Q: The target is a PTS EIIA type-2 domain-containing protein, with this sequence: MNNIQLKVEDIAIINGLYNKHDAISAVSENMIKAGLVKPDYTQSMFDRDRQISTFLGNGIAIPHGTTDKRDSVIQTGLKVIYYPEGVNWDEDDNIAYVVIGIAAKSNEHLDILRQLTTAVIAEDTLARIQSVKKPEELLTILQGN

The starting design is a 63-residue minibinder: SKKREILIRFLEQFRDKYPDFVEELIKALEAGSEEAKKVAEKYDDGSDPILQEFIAFFMALAQ

A model of the two together, with the target as the first chain:
């Protein structure tokens, strides 16, 4: 049983205007620096998002790599970037404020998705995310509190 | 129900790539969660990793 928990130190805040490509690049760089993935995982994350968007709703996107690139994952884990100005993820209505980069050695990304279920389905999540000032507030929201 | 509305809205993201799956699952959701689980299991044959991810996430949301 693998209990992957989001911690405050996994959350960064980036001010300014960025597109989806920049957002995936930035979170993958944080994952590389943390020793979670090899550098070639970044392209896998782009490849996965092109298959079907990694936008979950409520301002949350979950870029992760394709299944065939599991060998590029060194350690299962995640990094989060909060974009107060939002990132246009797909079309006009899919704005990601929270970009969660997921590294998973197997299907462990599904366990992370399960932990996010409450945040994804709660009606007030988007409004709460847009009001975040500190990483601790975002952590509370993503934990379903 | 509100949960059913959220699930249907999420499914619409997949309609272009998986039209038969989405249509069957929406109809099954109207019949109840047990019918929806049967449709999800029918399509989860292991040959499509993207569909497998979606089905796993859908099943977690549907609980």
């Amino acid at each position: 049983m693998n209990n992957i928990q989001l911690k405050v130190e996994d959350i960064a805040i980036i001010n300014g205007l960025y597109n989806k490509h920049d957002a995936i690049s930035a979170v993958s760089e944080n994952m590389i620096k943390a020793g979670l993935v090899k550098p070639d995982y970044t392209q896998s994350m782009f490849d996965r998002d092109r298959q079907i968007s990694t936008f979950l709703g409520n301002g949350i996107a979950i870029p992760h790599g394709t299944t065939d690139k599991r060998d590029s994952v060194i350690q299962t884990g995640l990094k989060v970037i909060y974009y107060p100005e939002g990132v246009n993820w797909d079309e006009d209505d899919n704005i990601a404020y929270v970009v969660i980069g997921i590294a998973a050695k197997s299907n462990e990304h599904l366990d992370i998705l399960r932990q996010l279920t409450t945040a994804v389905i709660a009606e007030d999540t988007l409004a709460r995310i847009q009001s975040v000032k500190k990483p601790e507030e975002l952590l509370t929201i993503l934990q379903g509190n | 129900s509100k949960k059913r509305e959220i699930l249907i809205r999420f499914l619409e993201q997949f309609r272009d790539k998986y039209p038969d799956f989405v249509e069957e699952l929406i109809k099954a959701l109207e019949a109840g969660s047990e019918e929806a689980k049967k449709v999800a299991e029918k399509y989860d044959d292991g040959s499509d990793p993207i569909l497998q991810e979606f089905i796993a996430f859908f099943m977690a949301l549907a609980q």

Where do they meet?

A: Binder helices 1 and 4 cover a hydrophobic patch that includes target I52, L56, L110, L113 and I121, with polar R48, H64 and E123 alongside. Every structure and effect here is computed, and no binding has been measured. Each variant is built on and compared with the reference, meaning the best design so far.

Q: In the binder, are K to R at position 2 and E to L at position 53 likely to hurt the interaction?

A: Yes, predicted binding falls, and no reliable pose emerges. K2 had a salt bridge to target E123, while E53 had one to target R48 and a hydrogen bond to H64. Arginine keeps its position's charge and leucine does not, so position 53 is the likelier cause.

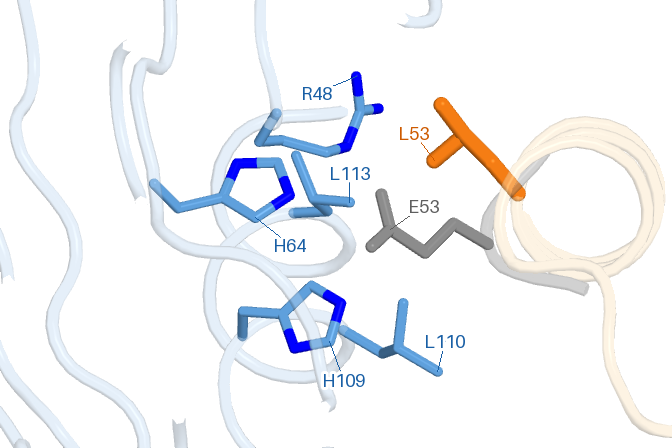
E to L at position 53, overlaid on the reference pose near target R48 and H64, with the old side chain gray, the new one orange and target residues blue. Here and below, any dashes link polar atoms that lie close in one sampled model; the description keeps to bonds found in a majority of the models.

Q: How does K to R at position 17 look for binding?

A: Unremarkable, with predicted binding about the same. Both long, positive side chains rest against target I52, and the reference keeps lysine.

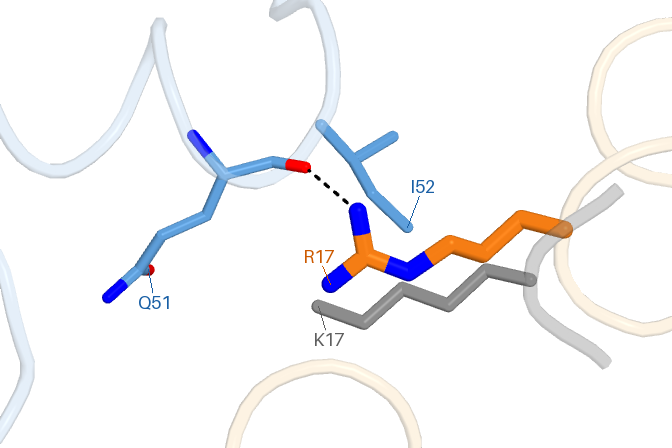
K to R at position 17, beside target Q51 and I52.

Q: Do E to R at position 41 and F to I at position 57 leave binding intact?

A: Yes, and predicted binding improves greatly, making this the new reference. Position 41 has no lasting target contact before or after. I57, in helix 4, touches target L56 and L113 as phenylalanine did. Binder R9 gains a hydrogen bond to target N94, and binder Q52 and E53 now reach L110. The smaller side chain may let the helix settle closer, though the two mutations are not separated.

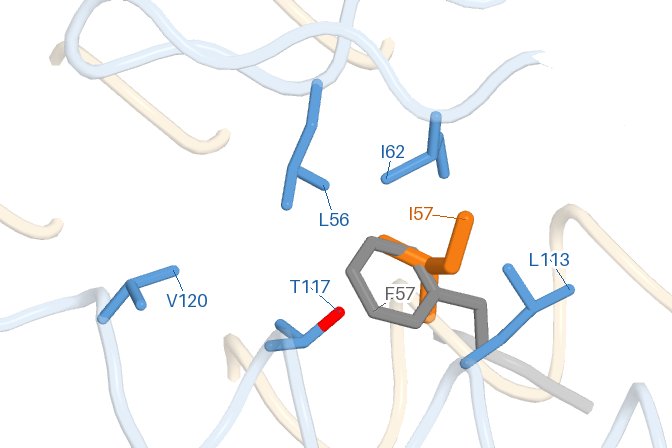
F to I at position 57, among target L56, L113 and T117.

Q: Claim: a variant with F to V at position 10, Y to K at position 18 and E to D at position 53 binds about as well as the reference. True or false?

A: False; it is predicted to bind far worse. V10 only grazes target L56, and K18 gives up tyrosine's contact with I52. The shorter D53 keeps its bonds to target R48 and H64 and adds one to H109, but packs only against L113. Lost packing may outweigh the preserved charge.

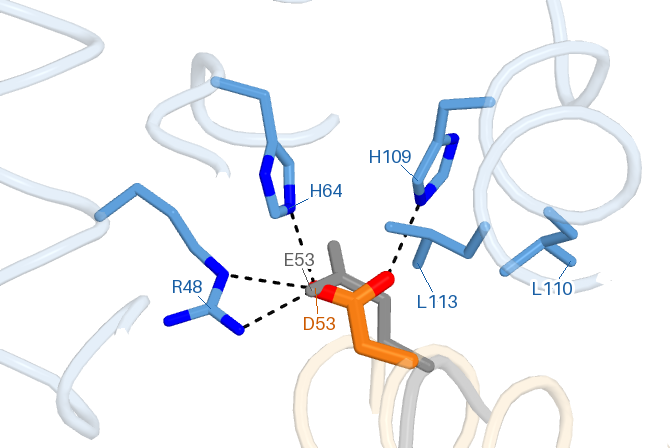
E to D at position 53, with target R48, H64 and H109.

Q: With E to A at position 53 alone, is binding stronger or weaker?

A: Much weaker in the prediction, with no dependable pose. Alanine can neither bond to target R48 and H64 nor match glutamate's reach across H109, L110 and L113. This isolates E53 as a likely anchor.

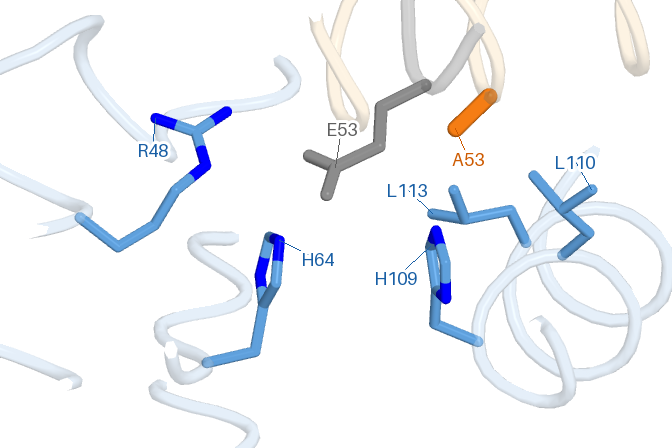
E to A at position 53, with target R48, H64 and L113.

Q: Is R to K at position 9 with Q to E at position 13 an improvement or a regression?

A: A predicted regression. In helix 1, K9 loses arginine's hydrogen bond to target N94, and E13 loses glutamine's to the target F55 backbone. Glutamate cannot donate a hydrogen bond as an amide does, and nearby target aspartates may repel it.

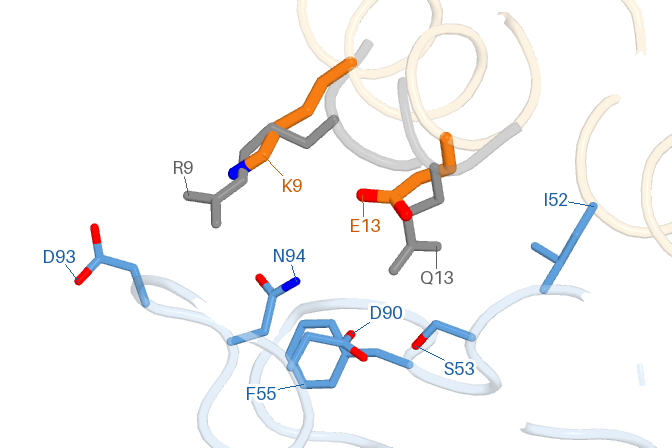
R to K at position 9 and Q to E at position 13, near target F55, D90 and N94.

Q: Is K to F at position 2 likely to hurt?

A: No, it is expected to help, and it becomes the reference. Lysine was resting against target E123 alone, whereas the ring spreads over I121, A122 and E123. Binder F10 also firms up against target L56. This loop seems to reward a broad nonpolar face.

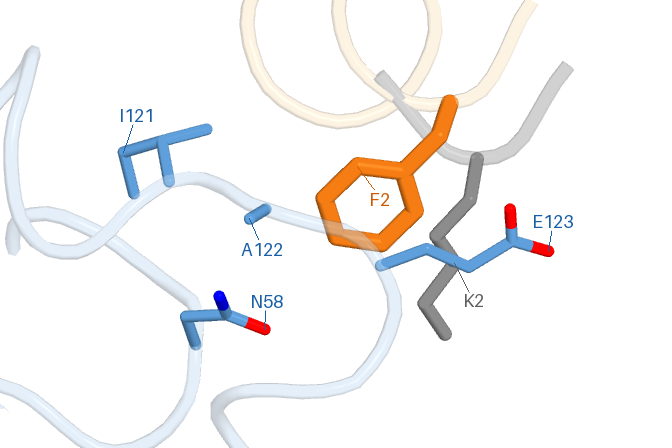
K to F at position 2, against target I121, A122 and E123.

Q: How do F to Y at position 14 and Q to R at position 52 look?

A: Poor; predicted binding deteriorates. Y14 still meets target I52 and R52 still meets target L110. Elsewhere, however, binder F10, E53 and A56 lose packing on target L56, L110 and R114 respectively, suggesting a looser fit.

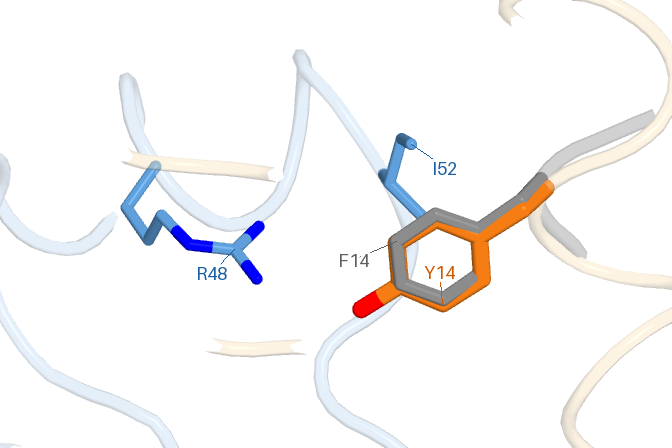
F to Y at position 14, beside target R48 and I52.

Q: Do E to D at position 12, Y to F at position 18 and Q to R at position 52 leave binding intact?

A: No, they severely impair predicted binding. Position 12 stays clear of the target, and F18 keeps the contact with target I52. R52 leaves target L110, while nearby binder P49 and I50 lose target T67 and R48, hinting that helix 4 is disturbed.

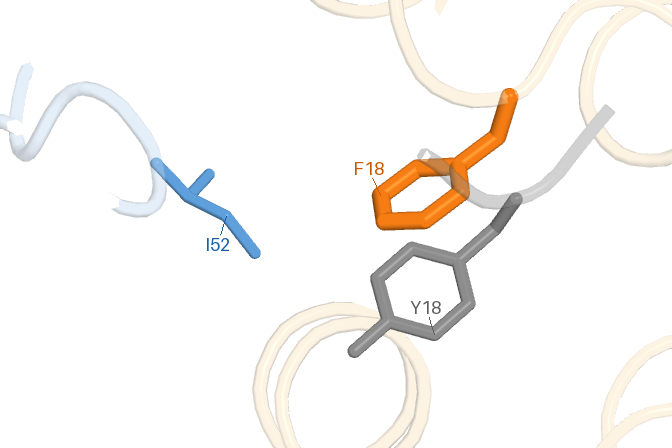
Y to F at position 18, beside target I52.

Q: Claim: F to L at position 10, I to L at position 50 and A to T at position 56 leave binding about equal. True or false?

A: False; predicted binding is better, and all three carry forward. Each keeps its target partners: L56 for position 10, R48, Q51 and I52 for position 50, and L110 and R114 for position 56. Binder F2 adds target N58, and Q13 trades a hydrogen bond to target S53 for one to N94. The fit may be subtly better, but no single mutation can be credited.

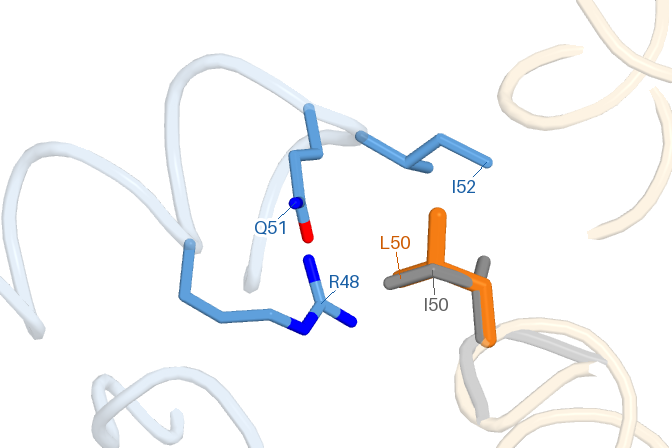
I to L at position 50, against target R48, Q51 and I52.

Q: Stronger or weaker with Q to M at position 13, L to F at position 50 and Q to L at position 52?

A: Far weaker, as modelled, and the pose is uncertain. Methionine cannot reproduce Q13's hydrogen bonds to target F55 and N94. Phenylalanine may crowd leucine's place by target R48, Q51 and I52, and the effect of replacing glutamine beside target L110 is unclear.

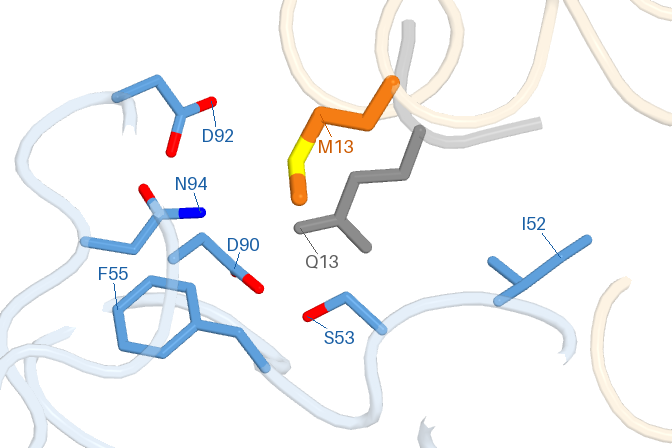
Q to M at position 13, overlaid on the reference pose near target F55 and N94.

Q: Improvement or regression with K to F at position 3, R to F at position 9 and I to P at position 57?

A: A large predicted regression, without a convincing pose. K3 only brushed target I121, but R9 bonded to N94, which phenylalanine cannot do. Proline replaces the isoleucine against target L56 and probably distorts helix 4.

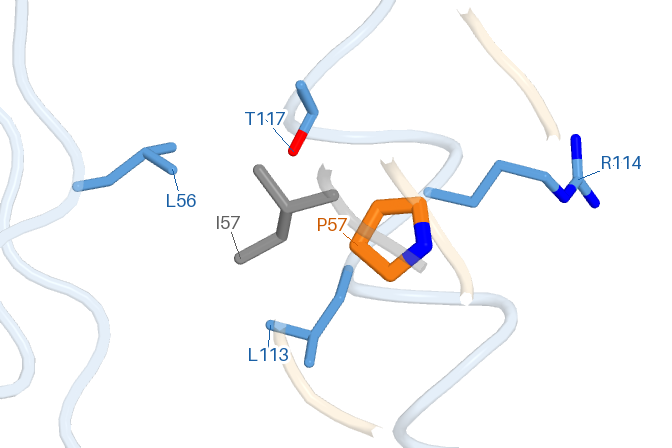
I to P at position 57, overlaid on the reference pose near target L56 and L113.

Q: Is Q to R at position 52, on its own, likely to hurt?

A: Yes, predicted binding drops sharply, and the binder sits differently. Glutamine lay against target L110, while arginine finds no stable partner. A longer, charged side chain seems ill suited here, consistent with both earlier variants carrying it.

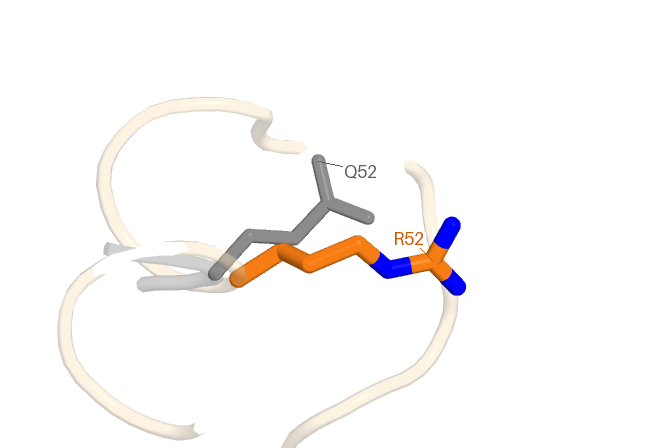
Q to R at position 52, with the old binder overlaid on the new pose and no target residue close enough to draw.

Q: How do R to N at position 9, K to I at position 17 and L to S at position 50 look?

A: Very poor; predicted binding collapses as the pose changes. N9 meets target L56 instead of N94, and I17 meets H109 instead of I52. S50 abandons target R48, Q51 and I52 and just skims R114. Small, polar serine probably cannot replace leucine's packing, though all three may contribute.

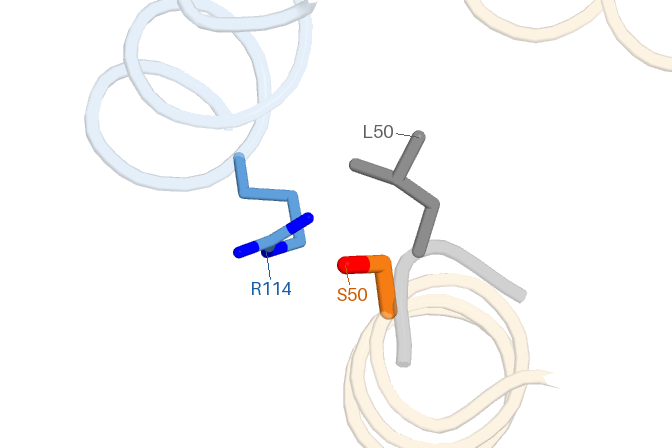
L to S at position 50, near target R114, with the old binder overlaid on the new pose.

Q: Do F to L at position 2, P to A at position 49 and E to K at position 53 leave binding intact?

A: No, predicted binding is badly impaired, and no pose is trustworthy. The ring on the target's I121 loop and the proline against T67 both go. Lysine also puts a positive charge where glutamate paired with target R48, so repulsion is plausible.

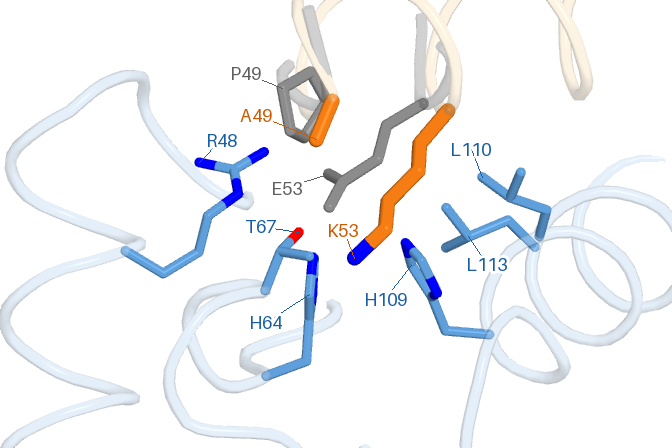
E to K at position 53 and P to A at position 49, overlaid on the reference pose near target R48, H64 and T67.

Q: Claim: K to W at position 17 leaves binding about equal. True or false?

A: False; the variant is expected to bind far worse. In a different pose, tryptophan leaves target I52 for T67, R70 and H109, hydrogen bonding to the last. Since arginine was tolerated, the original spot may need a flexible or positive side chain.

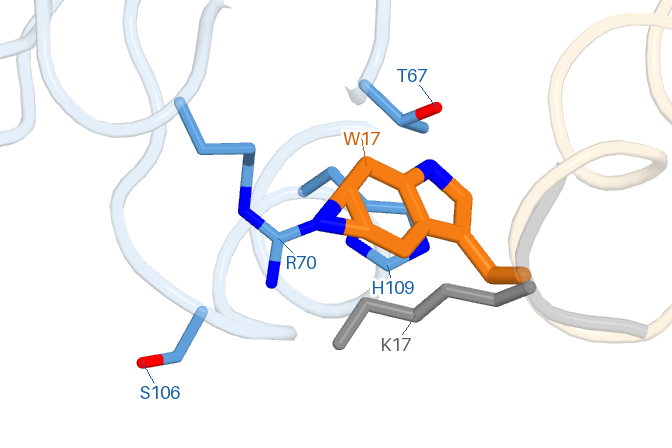
K to W at position 17, near target T67, R70 and H109, with the old binder overlaid on the new pose.

Q: Stronger or weaker with F to M at position 2, Q to W at position 13 and E to W at position 53?

A: Much weaker by prediction, with no settled pose. Methionine removes the ring from the target's I121 loop, and bulky tryptophans replace the residues bonding to target F55 and N94 and to R48 and H64. Losing E53 could suffice, as the alanine variant suggests.

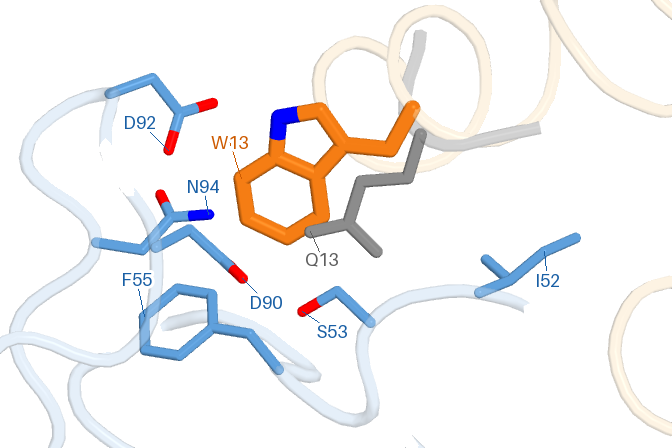
Q to W at position 13, overlaid on the reference pose near target F55 and N94.

Q: Is Q to V at position 13 an improvement or a regression?

A: A large predicted regression. The hydrogen bonds to target F55 and N94 vanish, and valine ends up against H109 in another pose. Glutamine's amide appears to help hold helix 1 in place.

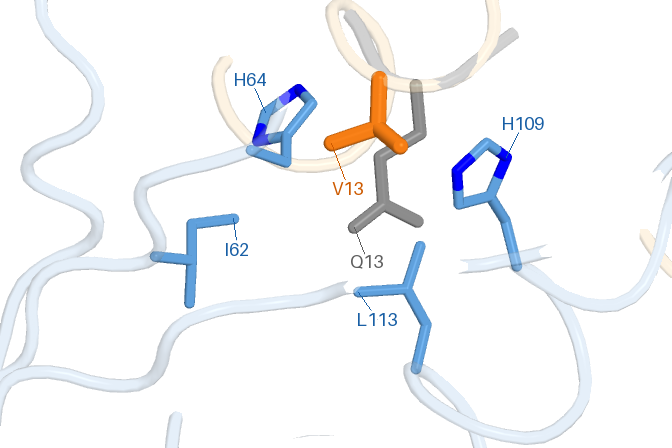
Q to V at position 13, near target H64 and H109, with the old binder overlaid on the new pose.

Q: Which design is best overall?

A: The reference carrying F2, L10, R41, L50, T56 and I57. It is predicted to bind far better than the start, with a confidently modelled interface: SFKREILIRLLEQFRDKYPDFVEELIKALEAGSEEAKKVARKYDDGSDPLLQEFITIFMALAQ

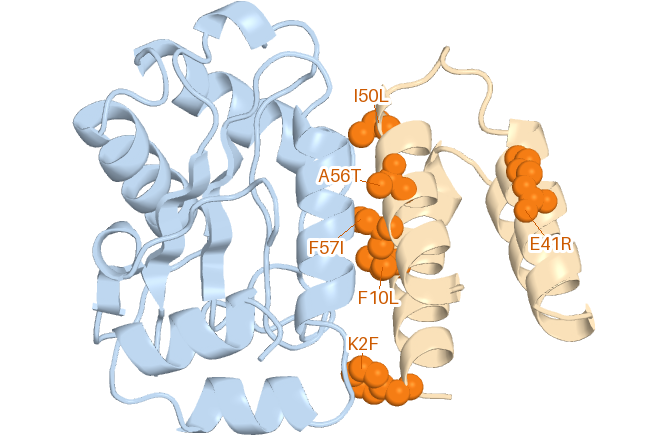
The final complex, with the target pale blue, the binder pale orange and side chains that differ from the start as orange spheres.

Q: What does this target want from a binder?

A: The predictions favor precise polar anchors amid close nonpolar packing. Glutamate at binder position 53 pairs with target R48 and H64, and glutamine at position 13 bonds to F55 and N94. Phenylalanine at position 2 covers the target's I121 loop, glutamine at position 52 lies against L110, and lysine or arginine suits position 17 beside I52.

With less certainty, since they changed only in combination, the predictions favor binder R9 at target N94, L10 and I57 at target L56, L50 and the rings of F14 and Y18 at target I52, and T56 at target L110 and R114. They argue against replacing E53 or Q13, against arginine at position 52 or tryptophan at position 17, and probably against proline at position 57.